# Reading a nanobody's interface with a peroxiredoxin

The starting design is a nanobody that sits against a patch of helices, strands and loops on a thioredoxin-dependent peroxiredoxin from Micrococcales. Its CDR3 loop spreads over much of the patch, while CDR2 and the framework meet a helical stretch and its neighbours.

Target sequence: MTRLAAGDLAPALSLDGTDGPVDLAALAGRRVVIYFFPKAFSPVCTDQVCSYRDELPAITAADALVYGVSPDPLDELSRFANQFDLGHALLSDPDATTAQRWGAWGPKTVNGQAMVGLLRSTFVVGPDGTVESADYEVDGRTDAAARLAGLSAR

Starting nanobody: QVQLVESGGGLVQPGGSLRLSCAASGFTFIDYAMTWVRQAPGKGPEWIATIKDSGTAHYADSTKGRFTISRDNAKNTLYLQMTSLKPEDTALYYCARLPSYPRRDRGRIYRGPGTQVTVSS

The predicted pose of the binder on its target:
């Protein structure tokens, strides 16, 4: 119901992660890319996390941090991150409470069938804690490049 | 090992001032952005201010103009100068080290145990 738009204050995010707990409030002062993905090890999600891994040096040069968020349990995310040698952390949202707070949960169509679930979504949160962009129809294969292009245009 | 230890908290009257310190060890302090966060009882954490390795600082609106973040890289110490304190500023204040990907931090946030600030008559 409550999709975010540019200019909104980012909702709370406090989650366990592959490299320890992360609280978005502690990351303010830095620009943060947060991407929500449905399922570790699926082909599209694998392409997405590997693309962020590969673009991480350029995203770092643009002075941004990156976190991926999924409903998967933390041990599954740790295996995922280790298998693909990710340079950034993944965060576990097992009841999808954070995804719902961010509007990344809702109606979608899978194979022509309506359902409700996690929407592949990517957000950029500015240093002041304000949403700079919210994309609720992310293509997992091009997401990292699109974020980098947006960060570079600033 | 990374250690952050805050000090300088205490009881102060409304309108008063305090300076918080965060002593850092176990890492190359000058390479990292550092932040102050506070947490009042029964509330979520609230960002206060961040200072980058460059010295550039950013402030939350709630404390802008009253609080100043600074760092002394020679002493590996982060500071928060607080003035015009209000009862609403009562909280546990802690410092945190933000991750650095060139230093192979994947996303870990290190924080200290915090120092209590109580603003009361």
């Amino acid at each position: 119901m409550t999709r975010l738009a540019a200019g909104d204050l980012a909702p709370a995010l406090s989650l366990d992660g592959t490299d320890g707990p992360v609280d978005l409030a502690a990351l303010a002062g830095r620009r943060v890319v947060i991407y929500f993905f449905p399922k570790a090890f699926s082909p599209v999600c694998t392409d997405q996390v590997c693309s962020y891994r590969d673009e991480l040096p350029a995203i770092t040069a643009a002075d941004a941090l990156v976190y991926g968020v999924s409903p998967d349990p933390l041990d599954e995310l740790s295996r995922f991150a280790n298998q693909f040698d990710l340079g950034h952390a993944l965060l576990s949202d097992p009841d999808a409470t954070t995804a719902q707070r961010w509007g990344a949960w809702g109606p979608k169509t899978v194979n022509g069938q309506a359902m409700v679930g996690l929407l592949r979504s990517t957000f950029v949160v500015g240093p002041d804690g304000t949403v700079e962009s919210a994309d609720y129809e992310v293509d997992g294969r091009t997401d990292a490049a699109a974020r980098l292009a947006g960060l570079s245009a600033r | 090992q990374v250690q952050l230890v805050e000090s300088g908290g205490g009881l102060v009257q409304p309108g008063g001032s305090l300076r918080l310190s965060c002593a850092a060890s176990g890492f190359t302090f000058i390479d990292y952005a550092m932040t102050w966060v506070r947490q009042a009882p029964g509330k979520g954490p609230e960002w206060i201010a961040t200072i980058k390795d460059s010295g550039t600082a950013h402030y939350a609106d709630s404390t802008k103009g009253r609080f100043t973040i600074s760092r002394d890289n020679a002493k590996n110490t982060l500071y928060l100068q607080m003035t015009s304190l209000k009862p609403e500023d009562t909280a546990l204040y802690y410092c945190a080290r933000l991750p650095s990907y060139p230093r192979r931090d994947r996303g870990r946030i290190y924080r200290g145990p915090g120092t209590q600030v109580t603003v009361s008559s």

Residues are numbered sequentially along each chain, not by an antibody scheme. All structures and outcomes here are computed predictions, untested by experiment. Each mutant carries one mutation in the binder and is compared with the parent, the best design so far.

## 1. R106H

How does R106H alter the interaction with the target?

The predicted interaction is enhanced, and this mutant becomes the parent. In CDR3, arginine lies against target D19, G87 and H88 and shares a backbone hydrogen bond with A89. Histidine keeps the D19 and G87 contacts and bonds to the backbone of target L86 instead. Its compact ring may suit these loops better.

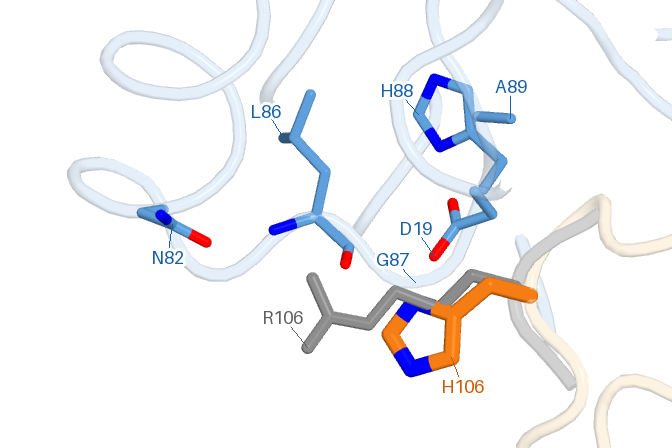
R106H near target D19, L86, G87 and A89, with the old side chain gray, the new one orange and target residues blue. Only one of the repeated predictions is pictured each time, with dashes for its possible hydrogen bonds; the discussion ignores those that don't recur across predictions.

## 2. H58Y

Should I expect H58Y to boost binding?

No, expect a steep decline. This CDR2 histidine only grazes target G29, yet with tyrosine the nanobody has no reliable placement. So light a contact does not explain the loss.

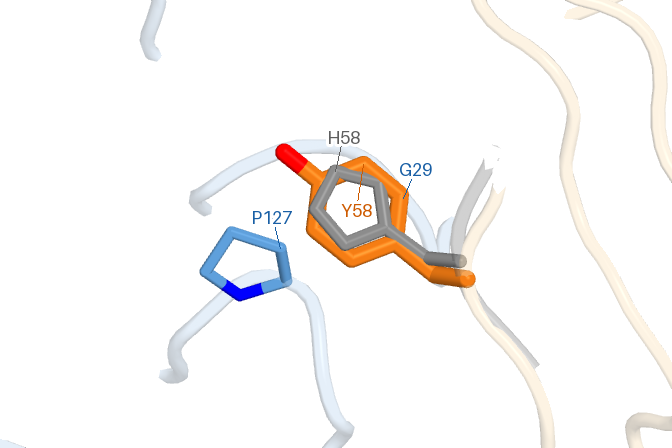
H58Y beside target G29 and P127.

## 3. I109R

With I109R, is binding tightened or loosened?

Greatly loosened, by the look of the prediction. The CDR3 isoleucine rests on target V22, A26 and L27, and the arginine mutant finds no convincing fit. A long, charged side chain probably sits badly on this nonpolar patch.

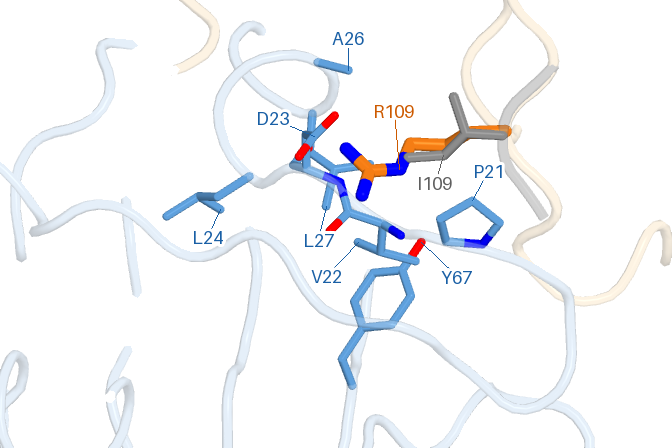
I109R overlaid on the parent's pose, near target V22, A26 and L27.

## 4. A57I

What effect does A57I have on binding?

A favourable one: predicted binding improves, and the mutation is carried forward. Neither residue at this CDR2 position keeps a steady hold on the target, but neighbouring binder H58 gains contact with target P127. The branched side chain may act indirectly, by adjusting the loop.

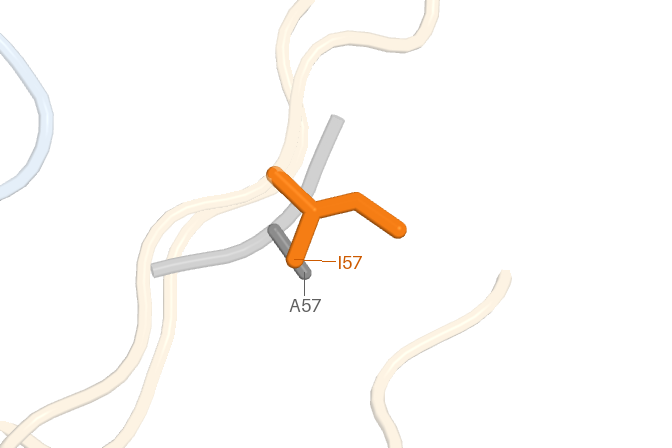
A57I, with no target residue close enough to be drawn.

## 5. H106R

Before I order H106R, does it hurt binding?

Yes, modelled binding suffers, so histidine stays. Arginine forms a salt bridge with target D19 and restores the backbone bond to A89, but gives up histidine's hydrogen bonds to the backbone of target L86 and G87. An added charge pair evidently need not outweigh what it replaces.

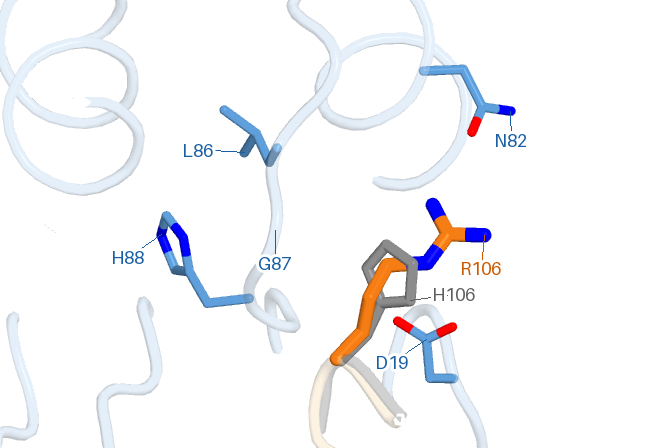
H106R among target D19, L86, G87 and H88.

## 6. L98F

How does L98F change the interaction?

It is sharply diminished in the prediction. The CDR3 leucine nestles against target L27 and R30, whereas phenylalanine leaves the docking uncertain. The rigid ring may be too large for the space.

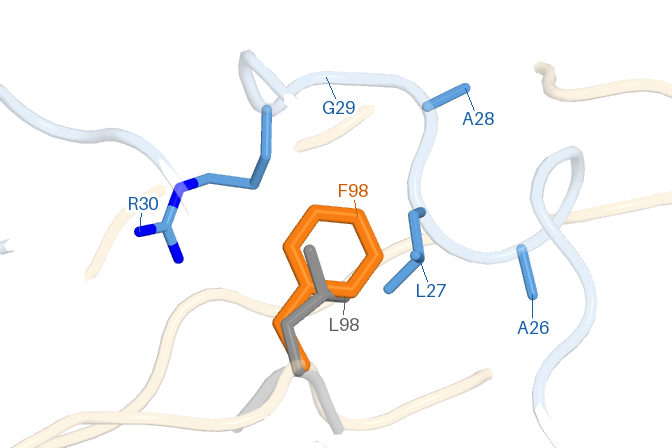
L98F beside target A26 through R30.

## 7. R108Y

Is R108Y likely to boost binding?

No, expect a large drop. This CDR3 arginine leans on target D19, and with tyrosine no dependable complex emerges. Positive charge near the aspartate may matter, although the parent shows no salt bridge here.

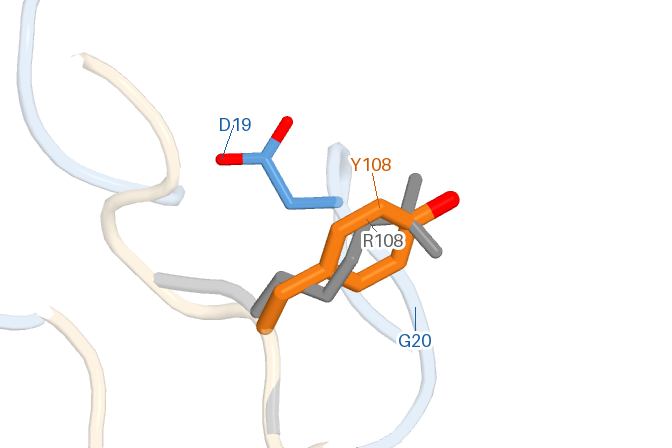
R108Y near target D19 and G20.

## 8. G107Y

Does G107Y tighten or loosen binding?

It is predicted to loosen it severely. The CDR3 glycine hydrogen-bonds through its backbone to target Y67, while the mutant cannot be placed with confidence. That close approach probably leaves no room for a ring, or needs a backbone shape that glycine adopts easily.

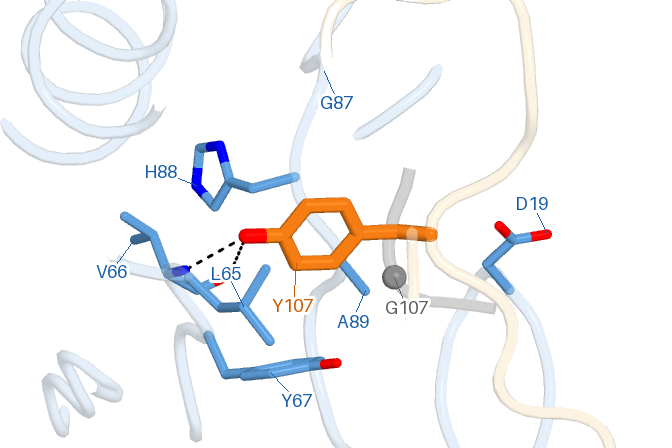
G107Y with target Y67, G87, H88 and A89.

## 9. L98Q

How would you characterise the effect of L98Q?

Very favourable: computed binding improves greatly, making this the new parent. Leucine offers only packing against target L27 and R30. Glutamine still touches L27 and hydrogen-bonds to the backbone of target A26, L27 and A28. Its amide seems to satisfy backbone groups left exposed where the helix ends, which a hydrocarbon cannot do.

Elsewhere, binder K52 gains a hydrogen bond to the backbone of target G29, and binder H106 trades its bond to target G87 for a backbone bond with A89.

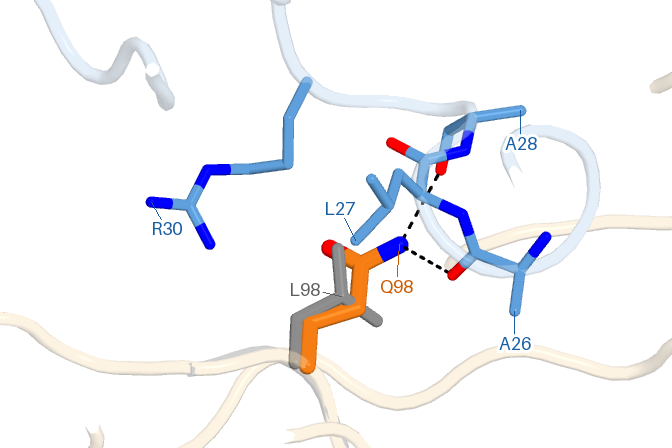
L98Q beside target A26, L27, A28 and R30.

## 10. T50W

Before T50W goes on the order sheet, does it harm binding?

Yes, predicted binding suffers badly. The CDR2 threonine hydrogen-bonds to the backbone of target A28 and touches G29. Tryptophan spreads over target A28, G29 and R30 without that bond, and binder K52 loses its bond to G29 too. Broader contact appears a poor exchange for well-placed polar groups.

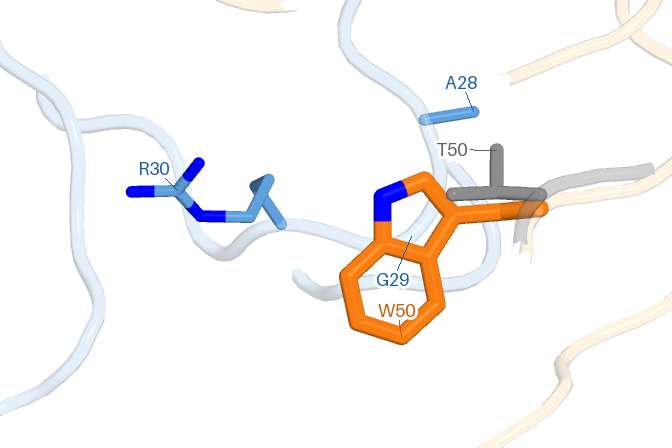
T50W next to target A28, G29 and R30.

## 11. I109V

What does I109V do to the interaction?

It leaves the modelled interaction about the same, and the parent keeps isoleucine. Valine holds on to target V22 and L27, loses A26 and adds a backbone hydrogen bond with P21. Binder Y94, Y101 and H106 also gain contacts with target D23, T60 and D19, respectively, with no clear net benefit. The patch seems to accept a smaller nonpolar residue.

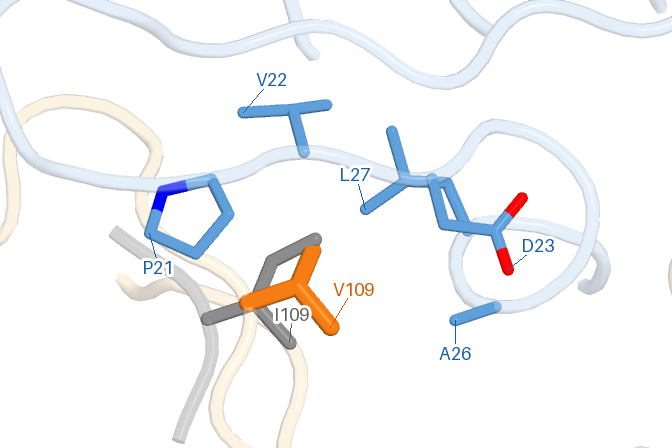
I109V with target P21, V22, A26 and L27.

## 12. Q98I

Should I expect stronger binding from Q98I?

No, expect a decline. Isoleucine touches target R30 but loses glutamine's packing on L27 and its bonds to the target backbone from A26 to A28. This supports the idea that the site rewards hydrogen bonding over nonpolar bulk.

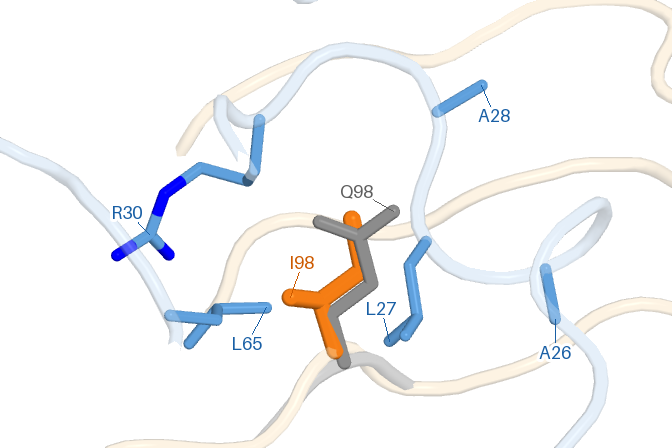
Q98I near target A26, L27, A28 and R30.

## 13. Y101T

With Y101T, is binding tighter or looser?

Much looser, going by the prediction. The CDR3 tyrosine lies among target L56, L65 and H88 and hydrogen-bonds to the backbone of V66. Threonine merely brushes target T60. It has a hydroxyl too, but is presumably too short to reach the same partners.

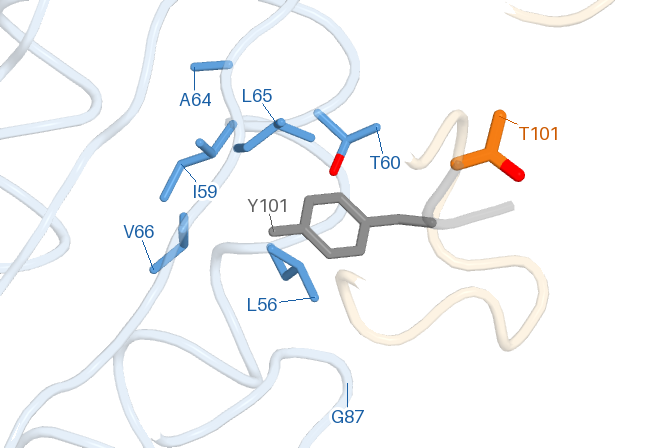
Y101T among target L56, T60, L65 and V66.

## 14. Y101F

What is the effect of Y101F on binding?

Strongly unfavourable: computed binding suffers. Phenylalanine still meets target L65 and H88 and touches T60 in place of L56, but the bond to V66 is gone. Since only the hydroxyl is removed, the site appears to need both the ring's reach and its polar tip.

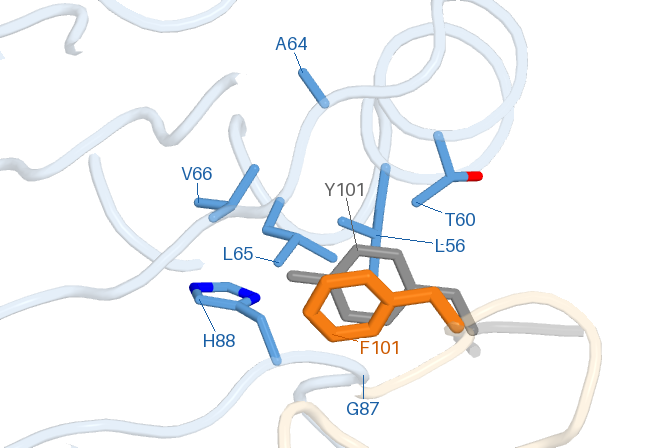
Y101F with target T60, L65, V66 and H88.

## 15. D105R

If I order D105R, will it hurt binding?

Yes, binding is predicted to suffer greatly. Either residue at this CDR3 position only skims target D19, but the neighbours shift. Binder Y101 swaps target H88 for T60, binder P102 loses T60, and binder H106 exchanges packing on target D19 for hydrogen bonds to D19 and G87. Reversing the charge may disturb this arginine-rich loop, though the contacts alone do not establish that.

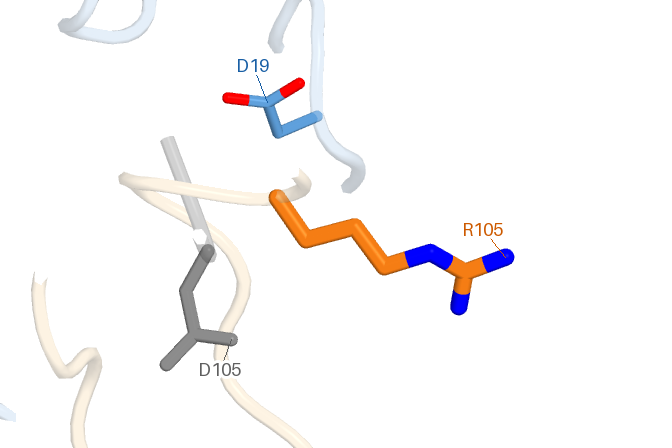
D105R near target D19.

## 16. I109D

How does I109D alter the interaction?

The predicted interaction is greatly diminished. Isoleucine covers target V22, A26 and L27, while aspartate yields no trustworthy arrangement. With arginine also faring badly and valine tolerated, this patch seems to reject charge of either sign.

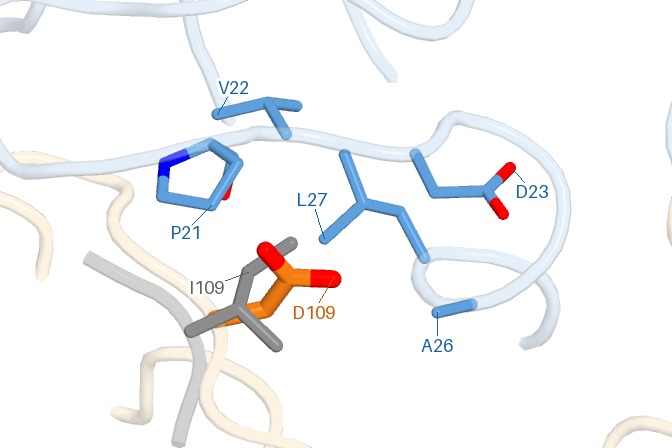
I109D beside target V22, D23, A26 and L27.

## What does this target want from a binder?

The best design overall is A57I/L98Q/R106H, which has a confidently modelled interface and is predicted to bind far better than the start.

Final nanobody: QVQLVESGGGLVQPGGSLRLSCAASGFTFIDYAMTWVRQAPGKGPEWIATIKDSGTIHYADSTKGRFTISRDNAKNTLYLQMTSLKPEDTALYYCARQPSYPRRDHGRIYRGPGTQVTVSS

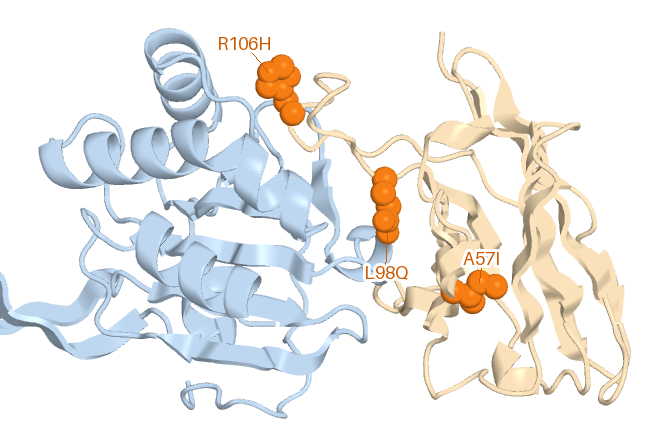
The whole final complex, with the target pale blue, the binder pale orange and side chains that differ from the start as orange spheres.

The predictions favour binder side chains that hydrogen-bond to the target's backbone: glutamine at 98 and threonine at 50 where the helix ends near target A28, and tyrosine at 101 reaching target V66. Binder K52 adds a bond to target G29 and a salt bridge with D63, while framework V37, P45 and W47 supply packing, though none of these is varied here.

Elsewhere in the binder, the predictions favour isoleucine or valine at 109, histidine over arginine at 106, and keeping G107 and R108. Positions with little direct contact count too, with I57, H58 and D105 preferred over the alternatives tried. The changes to avoid, as modelled, are charge at 109, charge reversal at 105, loss of the tyrosine at 101, and large aromatic replacements at 50, 58, 98, 107 or 108.